Researcher: The target is the probable ribose-5-phosphate isomerase B from Mycoplasma pneumoniae.

Target sequence: MQMNHPIYIASDHTGLELKSLVIKHLEQQKLQVIDLGPTELDPLDDYPDYAFLLAQTMQANPNSLGILICGTGVGVCMAANKAKGILAALVVDSKTAALARQHDDANVLCLSSRFVVPEENIKIVDEFLQAQFEGGRHSKRVGKIIAYEREK

Starting minibinder: MSEREMTREVEKAYQALLAVAVAVPKARGDPEAQRALLKLAKKAHRKTLKALKELKGIDDAAFRRDSRQKLVVARDGLKFVIKMVKRRM

Here is the predicted structure of the unmutated complex.
């Protein structure tokens, strides 16, 4: 992982506690993490709003990485993937966390607050951030996704 | 406007979007901060729209297309921040 990648993080109401734990964990590692909210219960929040805010912020800073949290992780992943230039991966098992980066060039990690225990989520974050895209044959496949998105 | 000047306007639009996006959670529950944030986001949005209009006068088609793509990102992001902040006021 490159130390100069800013990491943006956001969640819906279900992910407030996990988001705090991830932020504390990353700050203990001296990584720059920027919380895009919410910081407290927001009765008006919907997970797509924070997914879109994070995605649009990342579009303006192409070297950034993102972390999104909701109950299952599915909703934020679907929402983030609608934004151009975002390759969001839902990861529920640390065994596949590095592969999302290595093979698929994922730049947004989506986590489940309800169905993955905090300890495993922290491991997923570490494995994701420590990995790098391998390029090679994977570049052509990722390129097809990017080309399809650009044409829309 | 020159291509160099337009490049600077694109960078300003990106910096403005980043600044207001980071401020959204910090302004939560603070009406004065929310009002100030909204004012800044609206100003940046207007400047971005002006840059998009002025971009039409630049001759280099590849430069126009690349710059337009970037300005659209800023326009849409700033509009989204404005909507988010207004909904919470």
């Amino acid at each position: 992982m490159q130390m100069n990648h800013p990491i943006y993080i956001a969640s819906d109401h279900t992910g407030l506690e996990l988001k705090s734990l991830v932020i504390k964990h990353l700050e203990q590692q001296k990584l720059q993490v920027i919380d895009l909210g919410p910081t407290e219960l927001d009765p008006l929040d919907d997970y797509p709003d924070y997914a879109f805010l994070l995605a649009q912020t990342m579009q303006a800073n192409p070297n950034s990485l993102g972390i999104l949290i909701c109950g299952t992780g599915v909703g934020v992943c679907m929402a983030a993937n609608k934004a151009k230039g975002i390759l969001a991966a839902l990861v529920v098992d640390s065994k596949t966390a590095a592969l999302a980066r290595q093979h698929d060039d994922a730049n947004v990690l989506c986590l489940s607050s309800r169905f993955v225990v905090p300890e495993e989520n922290i491991k997923i974050v570490d494995e994701f951030l420590q990995a790098q895209f391998e390029g090679g044959r994977h570049s052509k496949r990722v390129g097809k996704i990017i080309a399809y998105e650009r044409e829309k | 406007m020159s291509e160099r000047e337009m490049t600077r306007e694109v960078e300003k639009a990106y910096q403005a979007l980043l600044a207001v996006a980071v401020a959204v959670p910090k302004a939560r529950g603070d009406p004065e901060a929310q009002r100030a944030l909204l004012k800044l986001a609206k100003k940046a949005h207007r400047k971005t729209l002006k840059a998009l209009k002025e971009l039409k006068g630049i001759d280099d088609a590849a430069f126009r297309r690349d710059s337009r793509q970037k300005l659209v990102v800023a326009r849409d992001g700033l509009k989204f921040v404005i909507k988010m902040v207004k909904r919470r006021m």

All structures and binding outcomes here are computed predictions, and none has been measured.

The first round makes Gly77→Asn in the binder's third helix. What happens?

Modeller: Predicted affinity falls sharply. Gly77 only grazes the target's Gln56, and with asparagine the binder can no longer be placed reliably. There may be too little room here for that polar side chain. The starting design remains the incumbent, the best so far and the basis for the next change.

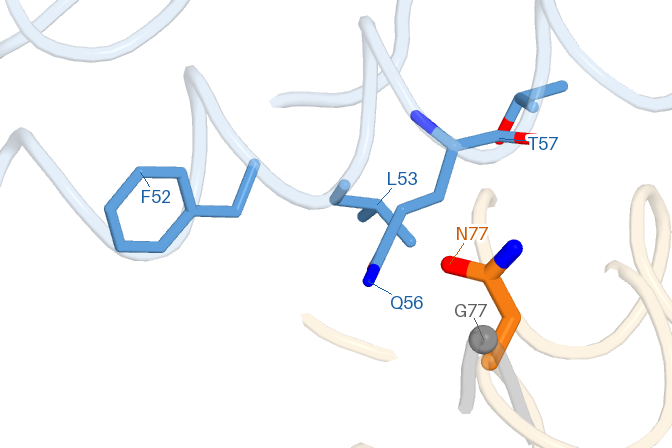
Gly77→Asn near the target's Phe52, Leu53, Gln56 and Thr57, with the old residue gray, the new one orange and target residues blue. In every panel, a dashed line is a polar contact in that particular model; the text follows the consensus of the predictions, so the two can differ.

Researcher: What about Leu17→Tyr, Ala21→Leu and Gly77→Ser together?

Modeller: The predicted effect is strongly negative. In the incumbent's first helix, Ala21 rests against the target's Thr57, while Leu17 skims its Gln56 and Ala60. All three replacements add bulk, so crowding is plausible, but the variant has no dependable binding position and no single change can be blamed.

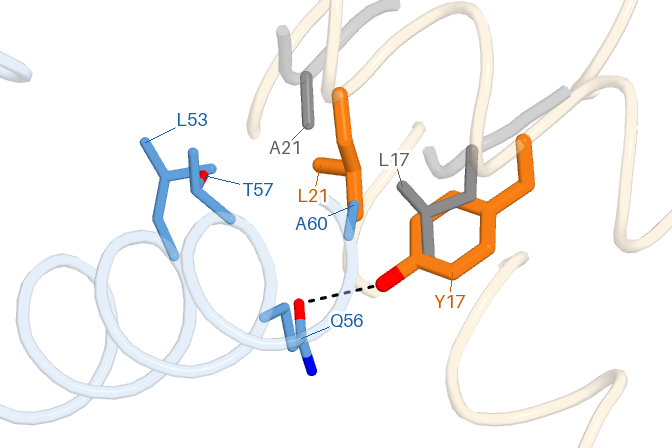
Ala21→Leu and Leu17→Tyr with the target's Leu53, Gln56, Thr57 and Ala60, the old binder overlaid on the new pose.

Researcher: And Leu18→Tyr alone, in the first helix?

Modeller: Predicted affinity falls. Leucine fits against the target's Thr57, Ala60 and Asn61, whereas tyrosine leaves the arrangement of the complex uncertain. Its longer, rigid ring may not fit the same space.

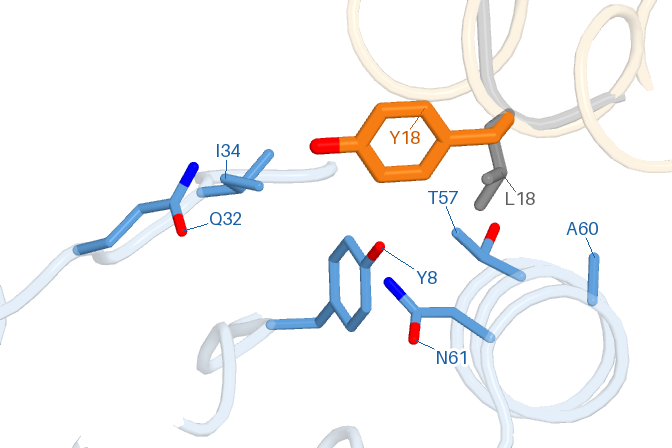
Leu18→Tyr with target residues including Ile34, Thr57, Ala60 and Asn61.

Researcher: Round four combines Tyr14→Ser, Val22→Pro and Phe80→Leu. How does it fare?

Modeller: Predicted affinity rises a great deal, and all three changes enter the new incumbent. In the first helix, Ser14 gives up most of tyrosine's contact with the target's Ala60, while Pro22 keeps valine's contact with the target's Ile34 and adds Leu36. In the third helix, Leu80 still meets the target's Asp49, Phe52 and Leu53, but no longer Gln56.

Elsewhere, the binder's Lys83 gains a salt bridge to the target's Asp49, and its Arg28 reaches the target's Glu40 and the backbone of Leu41. Proline's compact ring may suit the hydrophobic patch, and smaller side chains at 14 and 80 may let the helices settle, but their contributions cannot be separated.

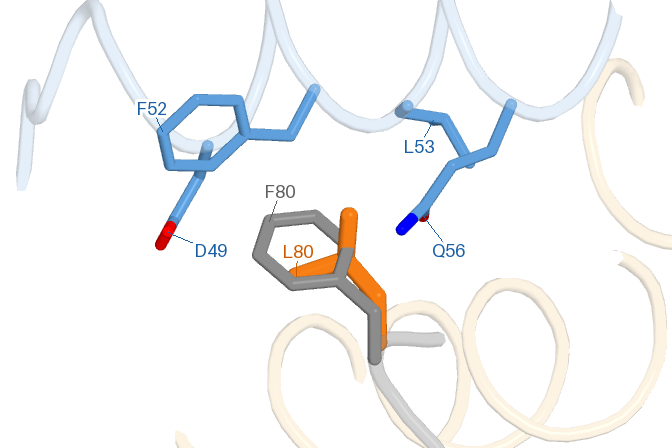
Phe80→Leu beside the target's Asp49, Phe52, Leu53 and Gln56.

Researcher: On that incumbent, what do Leu18→Val, Pro25→Lys and Arg88→Gln do?

Modeller: Their predicted effect is negative, so they are dropped. Val18 keeps the target's Ala60 and Asn61 but loses Thr57. Lys25, in the first helix, retains proline's contacts with the target's Leu36 and Gly37 and adds Asp35 and Thr39. Gln88, in the third helix, loses arginine's salt bridge to the target's Asp42 and its contact with Leu44. Lysine's wider reach does not rescue the combination, though the source of the cost is unclear.

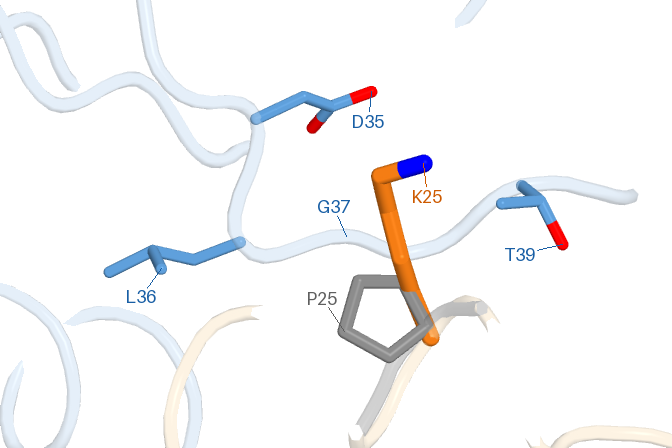
Pro25→Lys beside the target's Asp35, Leu36, Gly37 and Thr39.

Researcher: Next is Arg28→Pro, in the loop after the binder's first helix.

Modeller: Predicted affinity is about the same, and the incumbent stays. Arginine lies against the target's Glu40, forms a salt bridge with Asp42 and hydrogen-bonds to the backbone of Leu41; proline merely brushes Glu40. Rearrangement may compensate: the backbone of the binder's Pro25 bonds to the target's Thr39, and the binder's Arg87 trades the target's Asp46 and Asp49 for Asp42 and the backbone of Leu44.

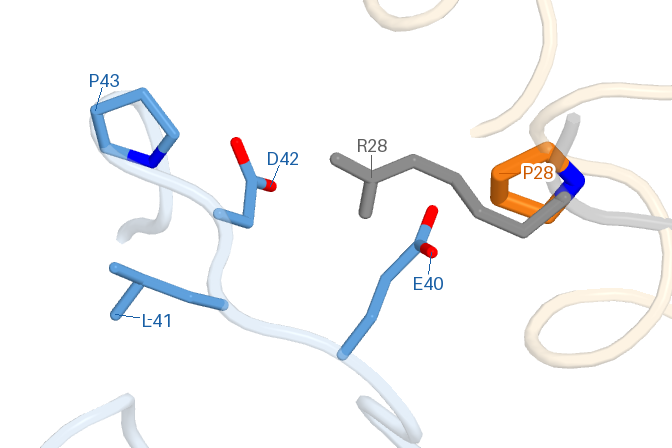
Arg28→Pro near the target's Glu40, Leu41, Asp42 and Pro43.

Researcher: How about Ser14→Asn, Val20→Ile and Arg28→His?

Modeller: The predicted effect is roughly neutral, so none is kept. Asn14 meets the target's Ala60 more fully than serine does, and binder position 20 makes no lasting contact with either side chain. His28 replaces arginine's links to the target's Leu41 and Asp42 with a hydrogen bond to Glu40, again suggesting that this salt bridge is dispensable.

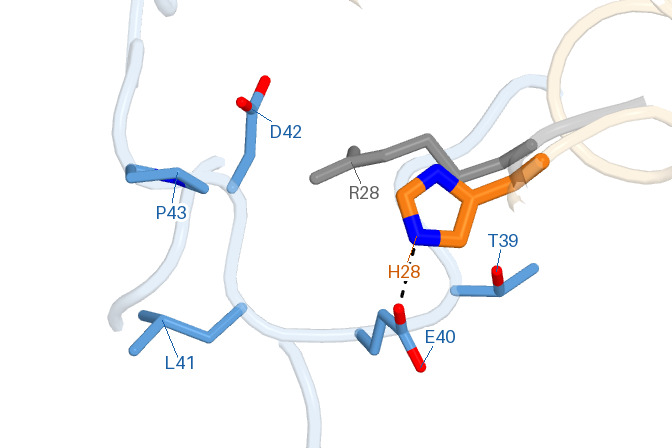
Arg28→His beside the target's stretch from Thr39 to Pro43.

Researcher: Round eight brings Ser14→Ile, Pro25→Gly and Lys83→Ala. What follows?

Modeller: Predicted affinity falls. Ile14 rests on the target's Ala60, but Gly25 exchanges proline's packing against the target's Leu36 and Gly37 for a backbone hydrogen bond to Thr39. Ala83 cannot form lysine's salt bridge to the target's Asp49, and the binder's Leu18 also loses the target's Thr57 and Asn61. Lost packing, lost charge pairing and glycine's flexibility could each contribute.

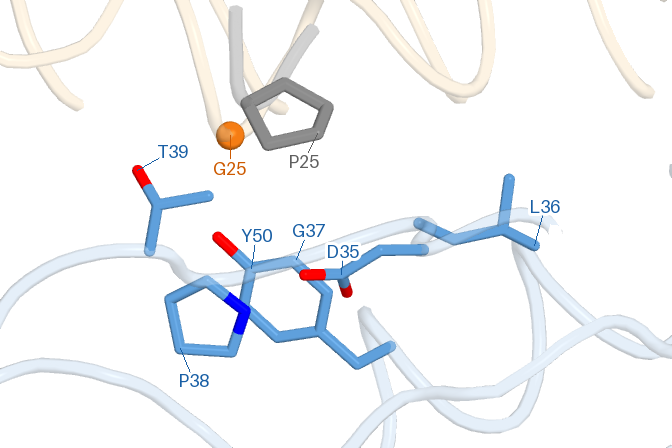
Pro25→Gly with the target's Asp35 through Thr39 and Tyr50.

Researcher: What does Arg87→Lys do in the third helix?

Modeller: It leaves predicted affinity essentially level, and arginine stays. Lysine preserves the salt bridges to the target's Asp46 and Asp49 and also leans on Leu44. Either positive side chain appears to suit this acidic patch.

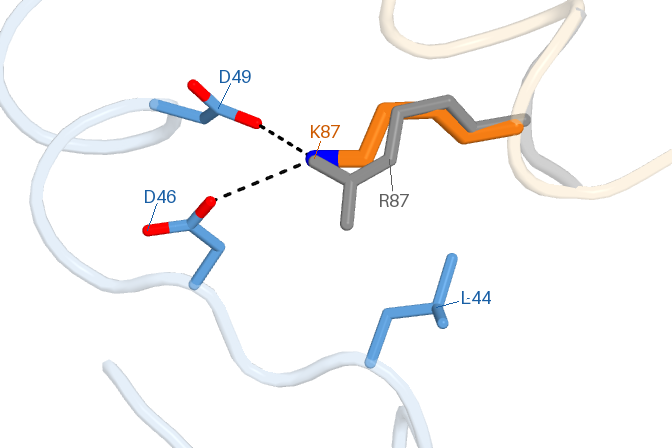
Arg87→Lys beside the target's Leu44, Asp46 and Asp49.

Researcher: And Ser14→Val by itself?

Modeller: The predicted effect is negligible, so serine remains. Valine makes fuller contact with the target's Ala60, while contacts elsewhere shift in both directions. Filling the space beside Ala60 from this position seems to bring little.

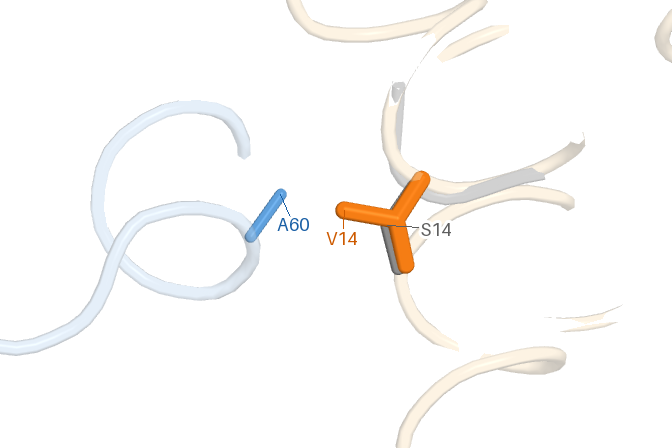
Ser14→Val next to the target's Ala60.

Researcher: Round eleven is Pro22→Tyr. How does that compare?

Modeller: Predicted affinity falls. Tyrosine keeps the target's Ile34 but loses Leu36, and the binder's neighboring Ala21 comes away from the target's Leu53 and Thr57. The large ring may prop this part of the helix off the surface.

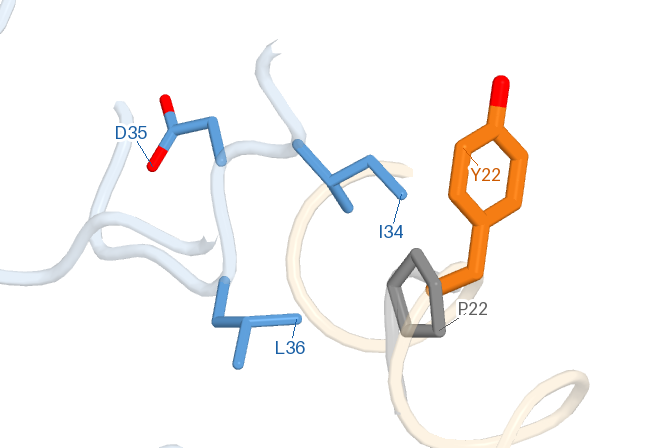
Pro22→Tyr near the target's Ile34, Asp35 and Leu36.

Researcher: What about Pro22→Trp?

Modeller: Here too the predicted effect is negative. Tryptophan touches the target's Ile34 without Leu36. The binder also loses the contacts of its Ala21, Pro25 and Lys83 with the target's Leu53, Gly37 and Asp49, respectively. Shape seems to matter more here than the amount of hydrophobic surface.

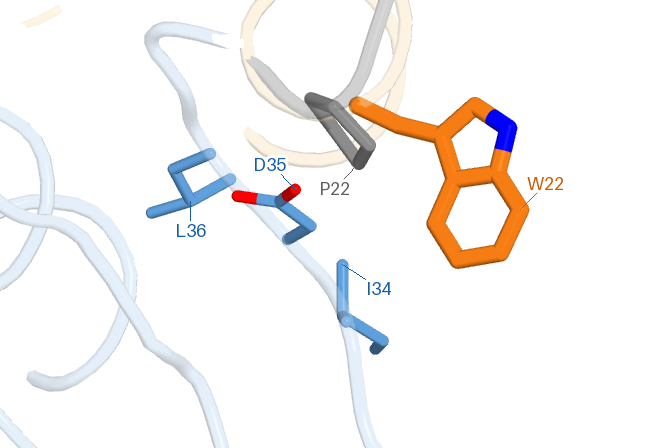
Pro22→Trp near the target's Ile34, Asp35 and Leu36.

Researcher: Next come Val20→Ile, His45→Tyr and Arg87→Lys together.

Modeller: Predicted affinity hardly moves, and the incumbent stands. Binder positions 20 and 45, the latter in the second helix, have no stable hold on the target before or after. This time Lys87 only grazes the target's Leu44 and Asp49, without arginine's salt bridges, and the binder's Lys83 loses its bridge too. The contacts do not explain why those losses cost so little.

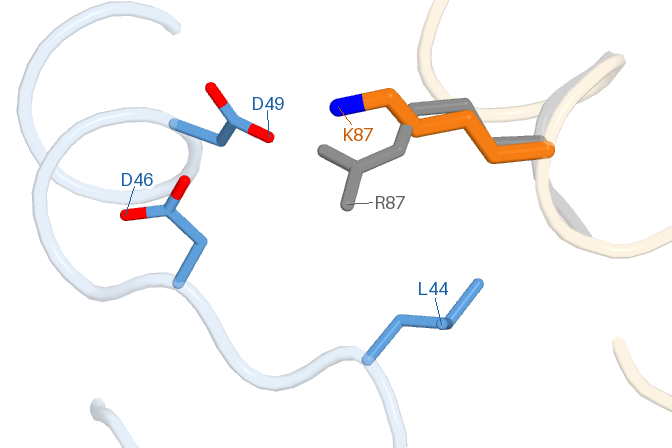
Arg87→Lys with the target's Leu44, Asp46 and Asp49.

Researcher: What happens with Arg28→Tyr?

Modeller: The predicted effect is neutral, and the change is not kept. Tyrosine lies against the target's Glu40 but gives up arginine's links to Leu41 and Asp42. This loop position appears to tolerate very different side chains.

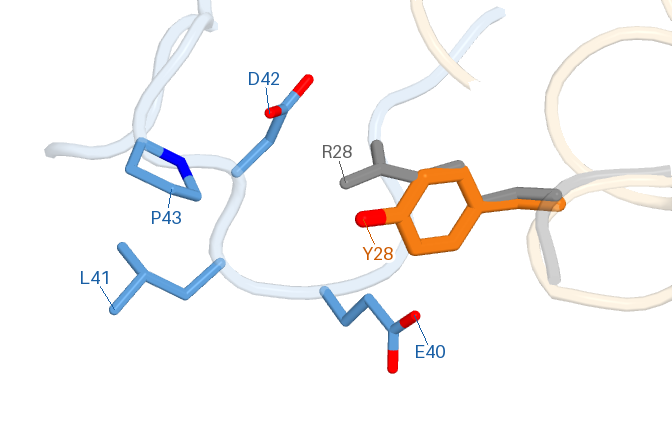
Arg28→Tyr beside the target's Glu40, Leu41, Asp42 and Pro43.

Researcher: And Val73→Leu, in the third helix?

Modeller: Predicted affinity falls slightly. Valine sits against the target's Gln59 and Ala60, whereas leucine keeps only Gln59. The shorter side chain, which branches closer to the backbone, may fit this end of the target helix better.

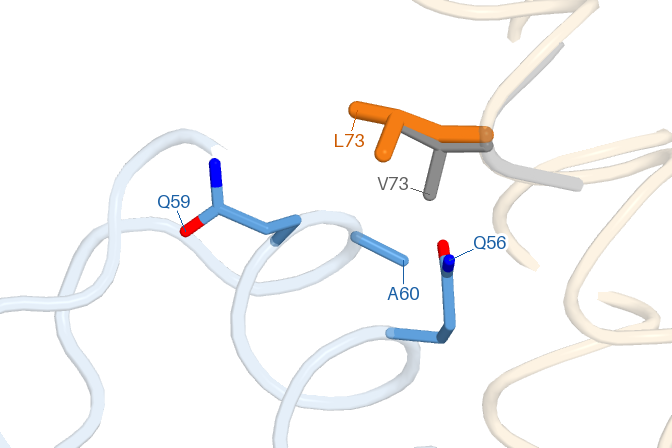
Val73→Leu near the target's Gln56, Gln59 and Ala60.

Researcher: Round sixteen combines Arg28→His, Val81→Ala and Arg88→Gln. What is the result?

Modeller: The predicted effect is slightly positive, making this the new incumbent. His28 only skims the target's Thr39 and Glu40, in place of arginine's broader contacts. Ala81, in the third helix, loses valine's faint touch on the target's Leu53, and Gln88 lets go of the target's Asp42 and Leu44. These are mostly losses, so the contacts do not account for the gain, and no change can take the credit alone.

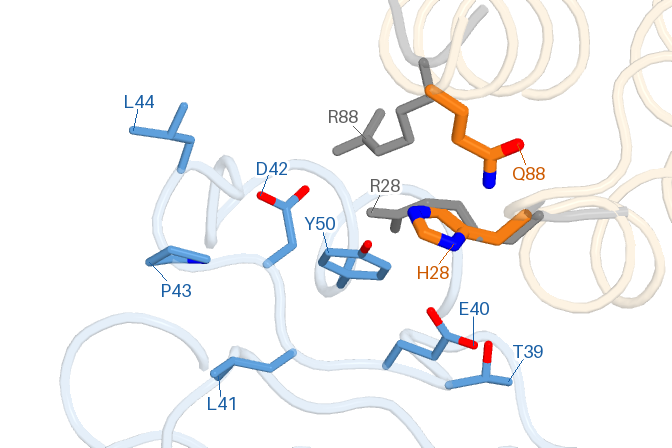
Arg28→His and Arg88→Gln with the target's Thr39 through Leu44 and Tyr50.

Researcher: From there, what does Gly77→Ala do?

Modeller: Predicted affinity rises slightly, and alanine is carried forward. Glycine makes only glancing contact with the target's Leu53 and Gln56, while alanine settles against Gln56. Alanine also favors a helix more than glycine does. Given the result with asparagine on the starting design, the space probably suits a methyl group but not a larger polar side chain.

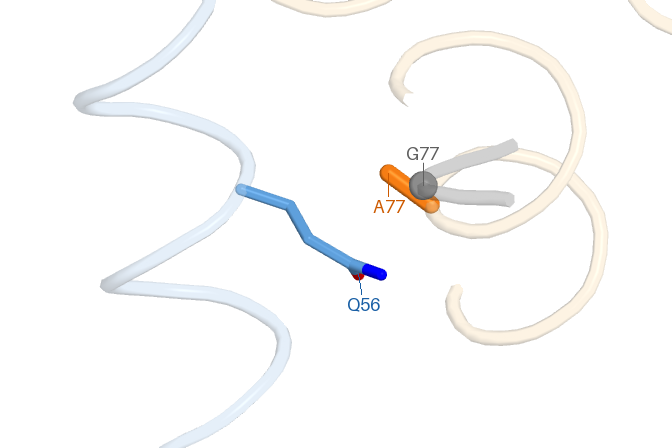
Gly77→Ala beside the target's Gln56.

Researcher: How does Ala21→Trp fare?

Modeller: Its predicted effect is strongly negative. Alanine nestles against the target's Leu53 and Thr57, and with tryptophan no trustworthy arrangement of the complex emerges. The bulky ring system probably cannot fit where the helices approach so closely.

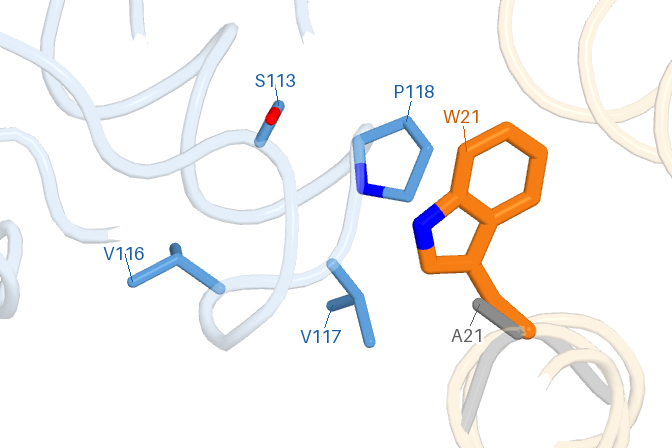
Ala21→Trp with the target's Ser113, Val116, Val117 and Pro118, the old binder overlaid on the new pose.

Researcher: And Pro22→Lys?

Modeller: Predicted affinity falls steeply. Lysine retains the target's Ile34 but loses Leu36, and the binder's Leu17 and Leu18 both leave the target's Ala60. A flexible, charged side chain is probably a poor match for this hydrophobic patch. Valine, tyrosine and tryptophan also miss Leu36, which suggests that proline's fit there matters.

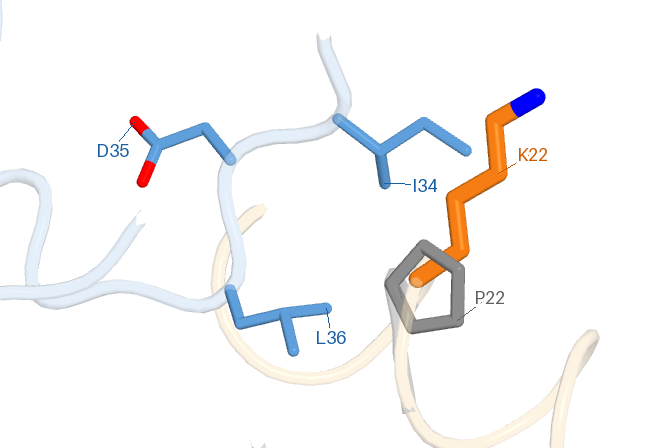
Pro22→Lys near the target's Ile34, Asp35 and Leu36.

Researcher: Which design ranks highest overall?

Modeller: The incumbent from round seventeen, whose predicted affinity is far above that of the start. It carries Tyr14→Ser, Val22→Pro, Arg28→His, Gly77→Ala, Phe80→Leu, Val81→Ala and Arg88→Gln, and its interface is modelled with confidence.

Final sequence: MSEREMTREVEKASQALLAVAPAVPKAHGDPEAQRALLKLAKKAHRKTLKALKELKGIDDAAFRRDSRQKLVVARDALKLAIKMVKRQM

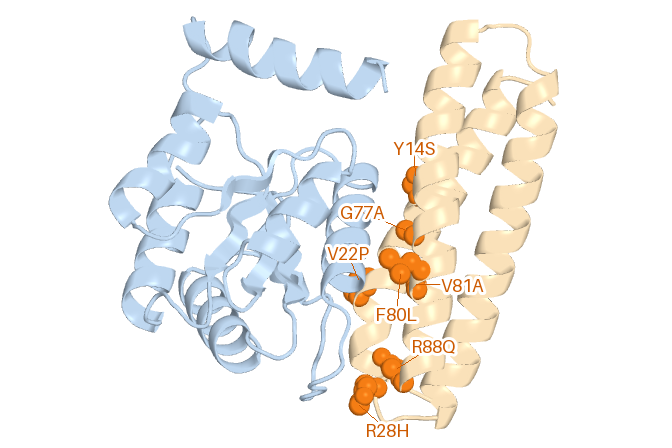
The whole final complex, with the target pale blue, the binder pale orange and side chains that differ from the start as orange spheres.

Researcher: So what does this target want from a binder?

Modeller: The predictions favor compact, mostly nonpolar side chains on the binder's first and third helices. On the first, Leu17 and Leu18 cover the target's Ala60, with Leu18 also reaching Asn61, and a small Ala21 fits against the target's Leu53 and Thr57. The binder's Pro22 and Pro25 cover the target's Ile34, Leu36 and Gly37. The case for proline is clearest at 22, where it is replaced in isolation.

On the third helix, the predictions favor valine at 73 and alanine at 77, beside the target's Gln59 and Gln56. The binder's Leu80 and Met84 supply hydrophobic packing around the target's Tyr50, Phe52 and Leu53, though neither is tested alone. Its Lys83 and Arg87 offer positive charge to the target's Asp49 and Asp42, but individual salt bridges often come and go with little predicted effect. Binder position 28 is permissive, and position 14 accepts valine about as well as serine.

The predictions argue against bulky rings at binder positions 18, 21 and 22, lysine at 22, asparagine at 77 and, mildly, leucine at 73. They favor a close fit, and an added contact does not by itself raise predicted affinity.